Engineer: Our target is a helix-turn-helix domain protein from Planctomycetota, possibly just one domain of it. The site spans helices, strands and a loop, and the binder is an antibody Fv.

Target sequence: MSDHLTEMPKLTEHLQTAAAAEYIGVAQNTLRKWAARGDIPMHRNPVNGYRLFKRTDLDHFLARAEIRVNG

Starting VH and VL: VH: EVQLQQSGPELVRPGASMKISCKASGYTFTDDVMNWVKQSHGKNLEWIGLINPDNGLTSYNQKFKGKATLTVDKSSSTAYMELLSLTSEDSAVYYCARLDLGDEDAYALDYWGQGTTLTVSS VL: QAVVTQESALTTSPGETVTLTCRSSTGAVTEDNYANWVQEKPDHLFTGLIGGASHRVPGVPARFSGSLIGDKAALTITGAQTEDEAIYFCALNYGTHNVFGGGTKLTVL

In silico complex, binder last:
């Protein structure tokens, strides 16, 4: 029953804050604010506590933003 | 105020093991990450590793795998480092240092313990 | 393994501006290396100054600032004071591990 999918994130699948912000084209403070509001899922590296953003979650966010503009 | 109080100096024989304690106060122990650092010959710093007190997970400098073991006791807000199979090359001053997990991706090593001097006599 | 390089020693005078640098052997220092600056004074007194390249620890005097300049992290002391004579270490994060530089001895004459 316990979900132990990873105790360590797969770092190849995640970006830290500066790289994630560059990936989606925003300032780092903007990304942090969106994460704090729950607009983009954010994780902390379970070992050192650093913010991580899963690449697929960033892609999903961009797709939602494009849908709103086009809809 | 944040304080990290380390155990006192140690004089040990080669081949022994010893454990250094780092008692934290002035913050919620499980909110931040504890790092350990070795200072040899009064200047050089080497990062030994870190432990997240919330879950017990660790990361080690490869040089110190098999030499150092990091643990925590949440109930006493104390981090521990055990050093194994001591040699004269382990003689140094050892520090604990808090990695602050703030909101701005600062991740500062803001507070340090006073240091624990280890002397391994031949 | 990455090597972090700092000036071994610098000399300045009270009131002068001095900049210490921190270079990574793996390439340009980025904000995701979370550059740290730490001060060591006599009797093994370590104090964190800067984290995340530019975030001053609360209580650290405003004359200390951190930045990324070119490919390096930098610590700038604007208006150095005699009590700033110390050894300054930088540390860079590389995913799950950290590497300290060799430290810069700052002399204030």
């Amino acid at each position: 029953m316990s979900d132990h999918l990873t105790e360590m994130p797969k770092l190849t699948e995640h970006l830290q804050t500066a790289a994630a912000a560059e990936y989606i084209g925003v300032a780092q403070n903007t990304l942090r604010k969106w994460a704090a509001r729950g607009d983009i899922p954010m994780h902390r590296n379970p070992v050192n506590g650093y913010r991580l953003f899963k690449r697929t979650d960033l892609d999903h966010f961009l797709a939602r933003a494009e849908i709103r503009v086009n809809g | 105020e944040v304080q990290l109080q380390q155990s006192g100096p140690e004089l040990v024989r080669p081949g022994a093991s010893m454990k250094i304690s780092c008692k934290a106060s002035g913050y919620t122990f499980t909110d931040d990450v504890m790092n350990w650092v070795k200072q040899s010959h009064g200047k050089n710093l080497e990062w030994i590793g870190l432990i997240n007190p919330d879950n017990g997970l660790t990361s080690y400098n490869q040089k110190f795998k098999g030499k150092a073991t990091l643990t925590v006791d949440k109930s006493s807000s104390t981090a521990y480092m055990e050093l194994l199979s001591l040699t004269s090359e382990d003689s140094a001053v050892y520090y604990c240092a808090r990695l602050d997990l703030g909101d701005e991706d600062a991740y500062a090593l803001d507070y340090w313990g006073q240091g624990t001097t280890l002397t391994v006599s031949s | 393994q990455a090597v972090v390089t700092q000036e071994s020693a610098l000399t300045t005078s009270p009131g002068e501006t001095v900049t210490l640098t921190c270079r990574s052997s793996t390439g340009a220092v980025t904000e995701d290396n979370y550059a740290n600056w730490v001060q060591e004074k006599p009797d093994h007194l370590f104090t964190g100054l800067i984290g995340g390249a530019s975030h001053r620890v609360p209580g650290v005097p405003a004359r200390f600032s951190g930045s990324l300049i070119g490919d390096k992290a930098a610590l700038t002391i604007t208006g150095a004071q005699t009590e700033d004579e110390a050894i300054y270490f930088c540390a860079l994060n590389y995913g799950t591990h950290n590497v300290f530089g060799g430290g810069t001895k700052l002399t204030v004459l």

Analyst: Every structure and outcome here is computed, and none is a measurement. Numbering runs sequentially along each chain, without an antibody numbering scheme. Binder residues carry VH or VL, and the rest are the target's. The starting Fv covers the stretch from P46 to R51, plus Q16 to A19, Q28 and R32.

Engineer: Call the best design so far the incumbent. Is the VH L50→M mutant predicted to outperform it?

Analyst: No, it is predicted to underperform. Methionine at this CDR-H2 position lies against V47 and N48, as leucine does. New contacts appear elsewhere, but VH V33 loses N48, VH L57 loses V47 and VH L99 loses Y50. The longer side chain may unsettle the packing around it.

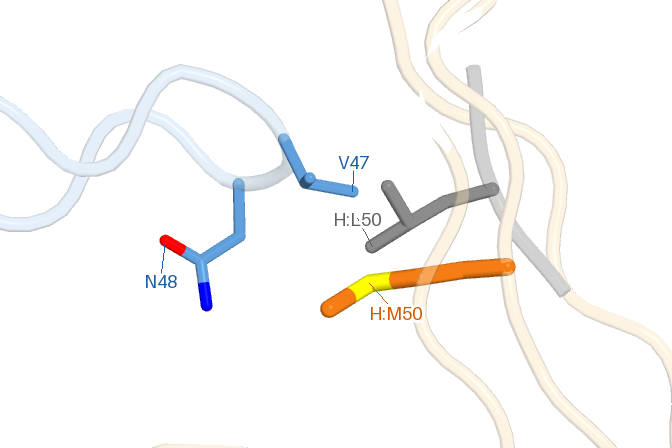
VH L50→M beside V47 and N48, with the old side chain gray, the new one orange and the target's residues blue. Throughout, dashed lines are the polar contacts of just the one model drawn; the description keeps to bonds found in a majority of the models.

Engineer: Are VH N52→D, VH L99→T, VH E104→D and VL N98→I tolerated together?

Analyst: No, predicted affinity falls. VH 52 trades its hydrogen bond to the P46 backbone for contact with V47, VH 99 leaves Y50, and the shorter acid at VH 104 loses the R32 salt bridge. VL 98 only grazes Y50 either way. Any of those losses could contribute.

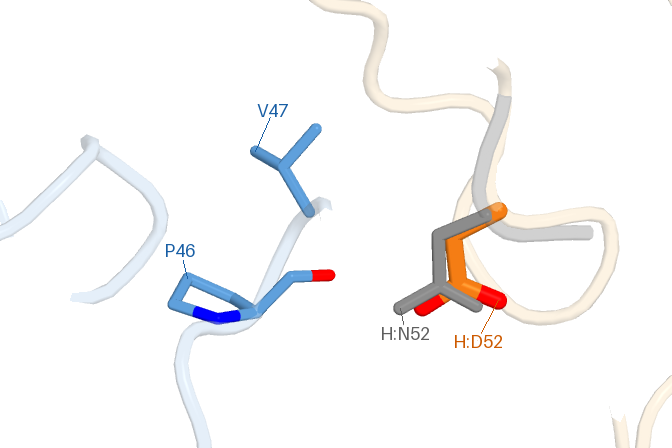
VH N52→D with target P46 and V47.

Engineer: Claim: VL E31→F gives a better predicted binder. Agree or disagree?

Analyst: Agree, it is predicted to bind better and becomes the incumbent. This CDR-L1 glutamate hydrogen-bonds to Q28, whereas phenylalanine merely brushes A18 and Q28. The contacts don't explain the gain.

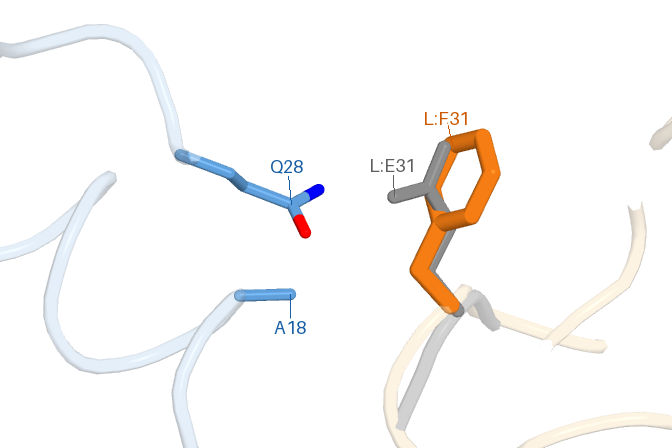
VL E31→F with target A18 and Q28.

Engineer: Should I expect VH L50→V, VH L57→I and VH Y107→G to leave binding intact, or change it?

Analyst: Expect a large change for the worse. Glycine in CDR-H3 gives up tyrosine's packing against Y50 and its hydrogen bond to the R51 backbone. VH V50 keeps V47 but loses N48, and VH N55 loses its bond to P46. VH I57 gains T6, E7 and M8, apparently without compensating.

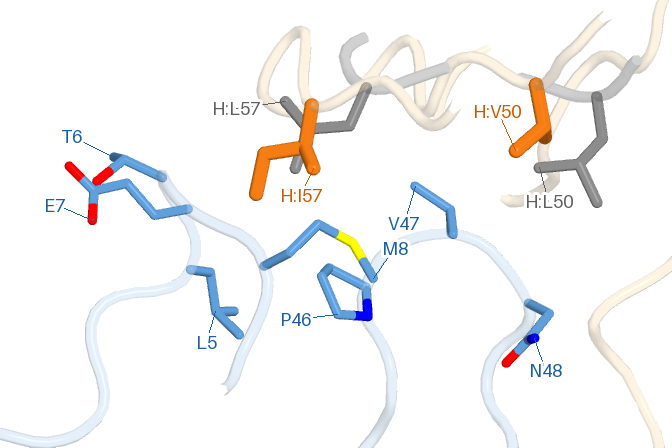
VH L57→I and VH L50→V with target L5 to M8 and P46 to N48.

Engineer: Explain what VH L57→G, VH Y107→M, VL D32→S and VL N93→I do to binding.

Analyst: They severely impair predicted binding, and the mutant cannot be placed reliably. In the incumbent, VH L57 covers P46 and V47, VH Y107 and VL N93 meet Y50, and VL D32 hydrogen-bonds to the backbone of T17, A18 and A19. With all these disturbed, no one mutation takes the blame.

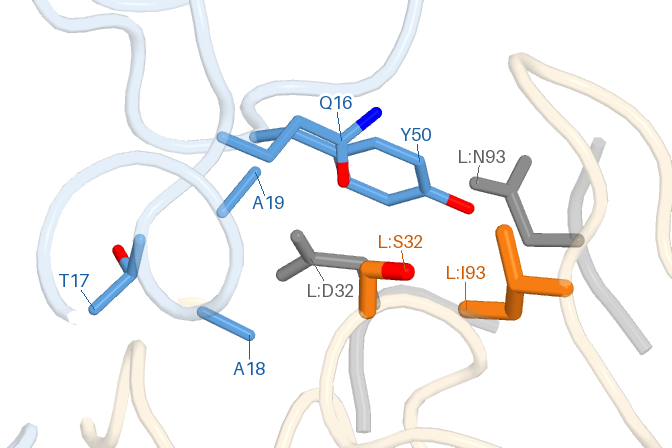
VL D32→S and VL N93→I with target Q16 to A19 and Y50.

Engineer: Should VH Y107→Q alone be considered a downgrade?

Analyst: Yes, a large predicted downgrade, with no trustworthy bound structure. Tyrosine rests against Y50 while hydrogen-bonding to the R51 backbone. Glutamine can form hydrogen bonds too, but lacks the broad, rigid ring, which suggests that the aromatic shape matters here.

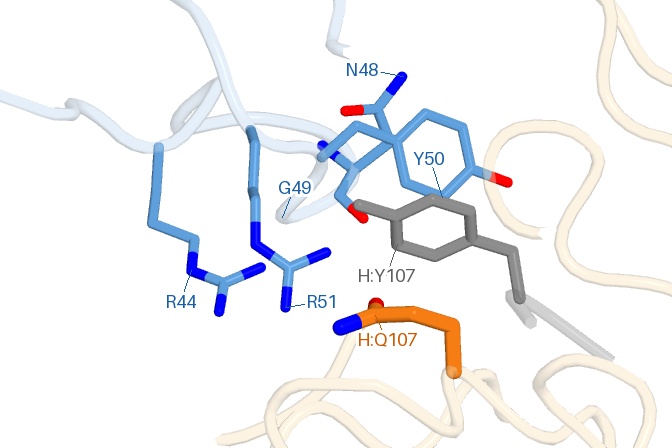
VH Y107→Q with target R44 and N48 to R51.

Engineer: Does the mutant with VH L50→Y, VH N52→V and VH L99→I outperform the incumbent?

Analyst: No, it is predicted to fall far short, and its placement is uncertain. Tyrosine may crowd V47 and N48, valine cannot make asparagine's side-chain hydrogen bond to P46, and isoleucine changes the shape presented to Y50. These possibilities aren't separated here.

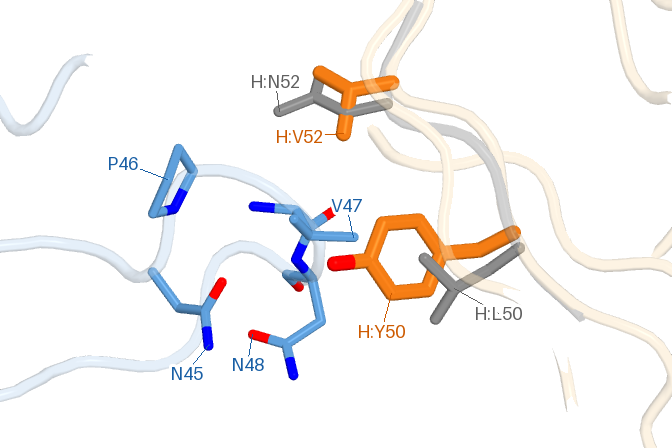
VH L50→Y and VH N52→V, laid onto the earlier design's pose, with target N45 to N48.

Engineer: Are VH L50→F, VH L101→Y and VL Y34→H tolerated?

Analyst: No, predicted affinity drops sharply, and no clear binding mode remains. The leucines sit against V47, N48 and G49, where aromatic rings may be too bulky. VL Y34 touches Q16 and Y50, and the smaller histidine may fill that space poorly.

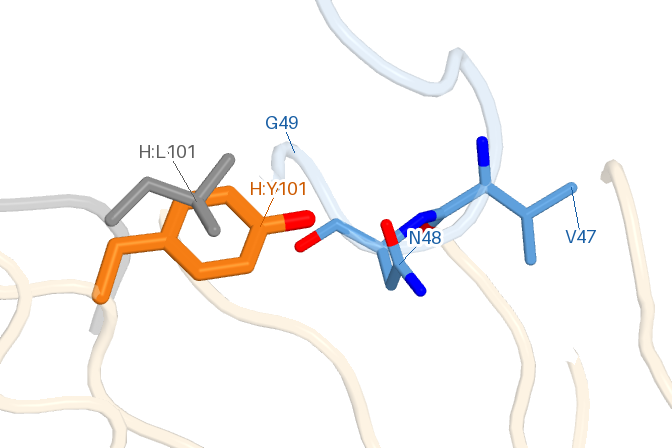
VH L101→Y with target V47, N48 and G49.

Engineer: Claim: VH L57→A, VH E104→D and VL N93→L improve on the incumbent. Agree?

Analyst: Disagree; predicted binding is far worse. Alanine keeps V47 but no longer reaches P46. VL L93 stays against Y50 without the hydrogen bond, and VH 104 is marginal before and after. Elsewhere, VL Y34 loses Q16 and VL G95 loses its backbone bond to N48, so the damage may be spread across the interface.

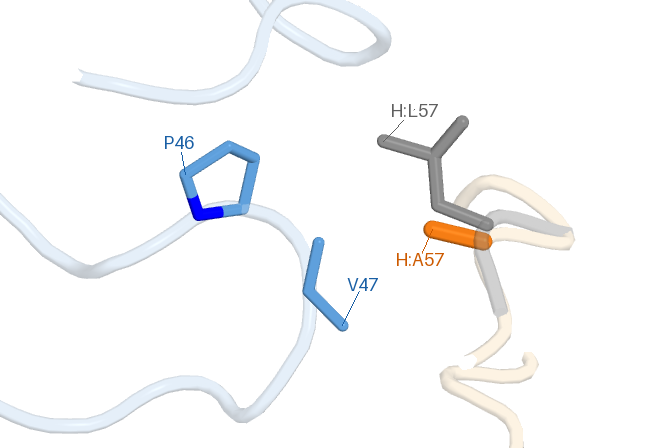
VH L57→A with target P46 and V47.

Engineer: Should I expect VL Y34→R to leave binding intact?

Analyst: No, expect it to become much weaker, with no dependable pose. This CDR-L1 tyrosine lies against Q16 and Y50. Arginine replaces a ring with a flexible, positively charged chain, probably a poor match for a surface that already carries R51.

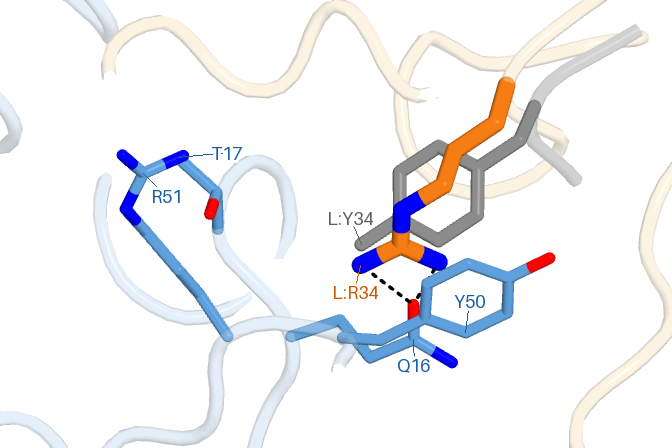
VL Y34→R with target Q16, T17, Y50 and R51.

Engineer: Explain the effect of VH L50→M, VL F31→I, VL Y34→F and VL N93→V.

Analyst: They greatly impair modelled binding and leave the contacts unresolved. The methionine is already unfavorable alone in the starting design, and isoleucine replaces the helpful VL F31. Beside Y50, VL 34 loses its hydroxyl and VL 93 its amide. This doesn't tell us whether the hydroxyl itself is needed.

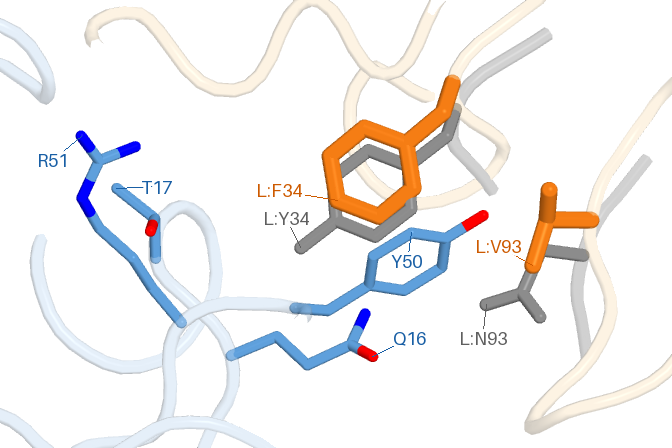
VL Y34→F and VL N93→V with target Q16, T17, Y50 and R51.

Engineer: Would VH N55→A, VH L99→Q and VH Y107→L count as a downgrade?

Analyst: Yes, a steep one in the predictions, without a convincing complex. Alanine removes the amide that bonds to the P46 backbone, and glutamine makes a neighbor of Y50 polar. Leucine at VH 107 is hydrophobic but has neither ring nor hydroxyl, consistent with a preference for tyrosine there.

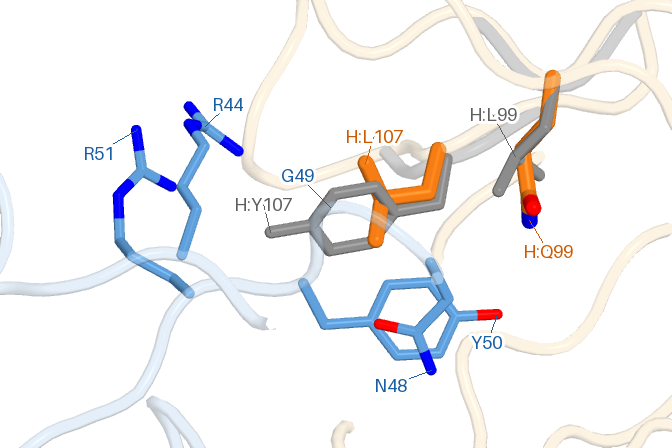
VH Y107→L and VH L99→Q, laid onto the earlier design's pose, with target R44 and N48 to R51.

Engineer: Does VL N93→M outperform the incumbent?

Analyst: No, they are predicted to perform alike, so the incumbent stays. This CDR-L3 position keeps its packing against Y50 but loses the hydrogen bond. VL T96 gains V47, while VH L50 loses N48. That hydrogen bond seems dispensable, at least when methionine fills the space.

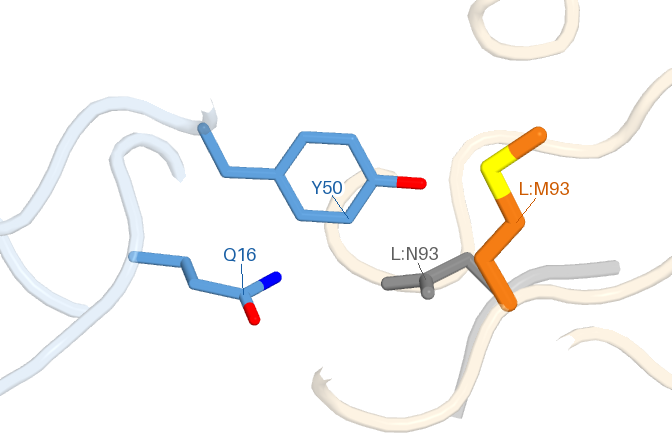
VL N93→M with target Q16 and Y50.

Engineer: Is VL D32→Y tolerated?

Analyst: No, much of the predicted affinity is lost, along with any reliable pose. Aspartate nestles against Q16 and A18 and bonds to the backbone of T17, A18 and A19. These begin a helix, where exposed backbone NH groups suit a small carboxylate. Tyrosine probably cannot cap the helix that way.

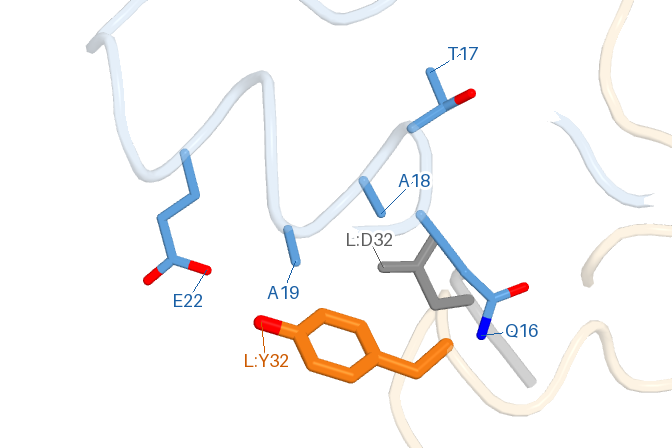
VL D32→Y with target Q16 to A19 and E22.

Engineer: Claim: VH N55→T, VH E104→Y, VL N93→M and VL T96→E beat the incumbent. Agree or disagree?

Analyst: Agree, predicted binding improves, and all four carry forward. VH T55 keeps the bond to the P46 backbone and adds packing there, while the VH Y104 backbone bonds to R32. VL 96 exchanges M8 for L11, N45 and V47, hydrogen-bonding to N45. VL M93 holds Y50, though VH L99 leaves it, and VL F31 settles against Q28. As methionine alone is neutral, the gain probably involves the other mutations.

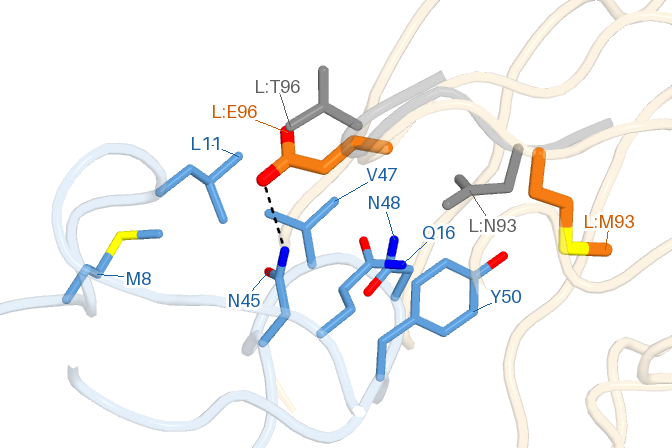
VL T96→E and VL N93→M with target M8, L11, N45, V47 and Y50.

Engineer: Should I expect VH N52→H, VH L57→W, VH L101→R and VL G95→L to change binding?

Analyst: Yes, expect it to worsen greatly, with no settled placement. Each enlarges a residue facing the target's loop region: VH N52 and VH L57 at P46, VH L101 at G49, and VL G95, whose backbone bonds to N48. Crowding is a plausible cause.

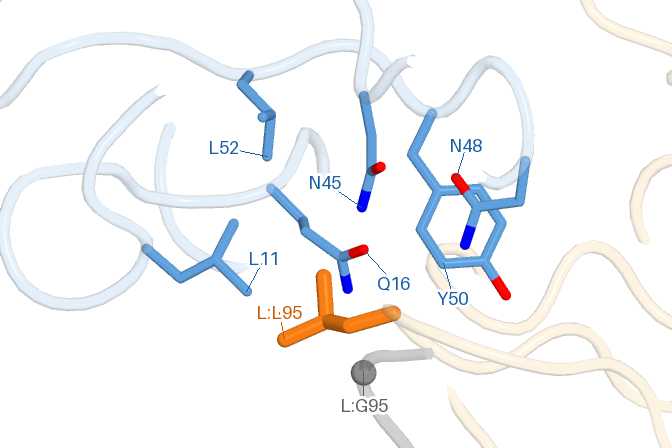
VL G95→L with target L11, Q16, N45, N48, Y50 and L52.

Engineer: Explain what VH D31→S, VH L101→D and VL H97→Q do.

Analyst: They enhance predicted binding, and this mutant becomes the incumbent. None of the new residues holds a consistent target contact, and VH 101 gives up G49. VH Y107 gains a hydrogen bond to R44, while VH L50 loses N48. The benefit may be indirect or electrostatic, given the site's arginines, but the contacts don't settle it.

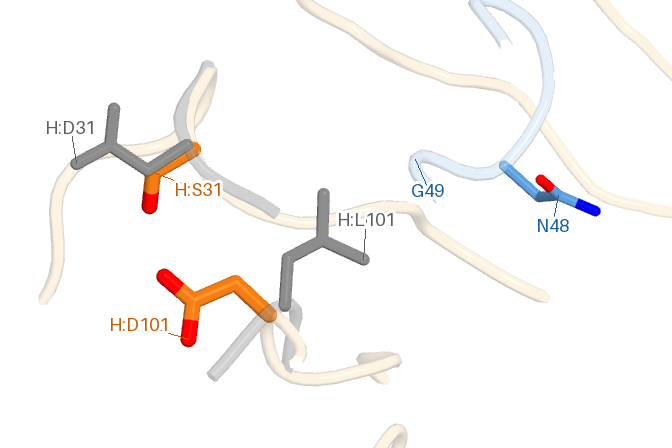
VH L101→D and VH D31→S with target N48 and G49.

Engineer: Is the mutant with VH V33→P, VH Y104→K, VH D105→T and VH Y107→G a downgrade?

Analyst: Yes, a major predicted downgrade, with no credible pose. Threonine cannot keep aspartate's salt bridges to R32 and R51, and lysine brings positive charge near those arginines. Glycine strips away the side chain that reaches R44, Y50 and R51, and proline may distort CDR-H1 beside N48. Their shares are unknown.

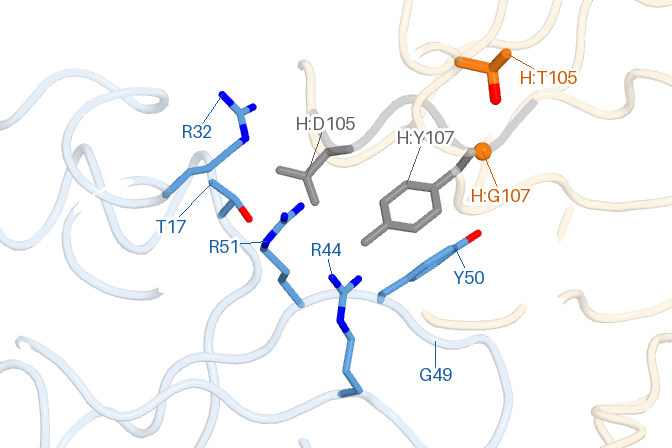
VH D105→T and VH Y107→G, laid onto the earlier design's pose, with target T17, R32, R44 and G49 to R51.

Engineer: Which design is best overall?

Analyst: The one carrying VH D31→S, VH N55→T, VH L101→D, VH E104→Y, VL E31→F, VL N93→M, VL T96→E and VL H97→Q. It is predicted to bind far better than the start, with a confidently modelled interface.

Its sequence: VH: EVQLQQSGPELVRPGASMKISCKASGYTFTSDVMNWVKQSHGKNLEWIGLINPDTGLTSYNQKFKGKATLTVDKSSSTAYMELLSLTSEDSAVYYCARLDDGDYDAYALDYWGQGTTLTVSS VL: QAVVTQESALTTSPGETVTLTCRSSTGAVTFDNYANWVQEKPDHLFTGLIGGASHRVPGVPARFSGSLIGDKAALTITGAQTEDEAIYFCALMYGEQNVFGGGTKLTVL

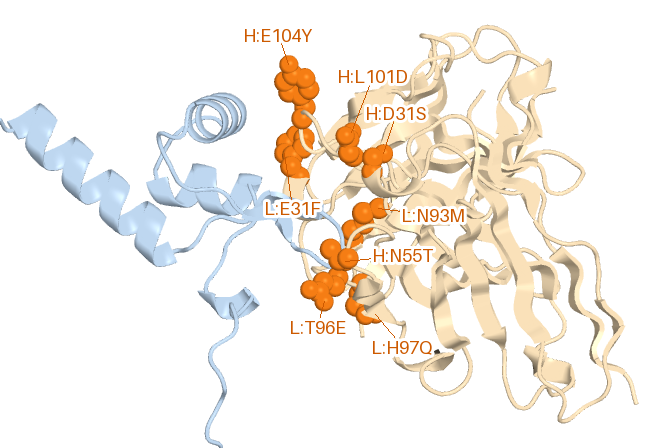
The final complex, with the target pale blue, the binder pale orange and side chains that differ from the start as orange spheres.

Engineer: So what does this target want from a binder?

Analyst: The predictions favor tyrosines at VH 107 and VL 34 around Y50, and aspartate at VL 32 capping the helix at T17 to A19. Single mutations support those choices, as well as phenylalanine over glutamate at VL 31 and leucine over methionine at VH 50.

The rest is inferred mainly from contacts and combined mutations. The P46 backbone suits small hydrogen-bond donors at VH 52 and VH 55, with VH L57 covering P46 and V47. N48 is met by VH V33 and the VL G95 backbone. Acids fit at VH 105, facing R32 and R51, and at VL 96, reaching N45. VL 93 accepts asparagine or methionine against Y50.

The predictions argue against adding bulk at VH 50, VH 52 or VL 95, bringing positive charge near the target's arginines, and giving up the helix cap or the rings around Y50.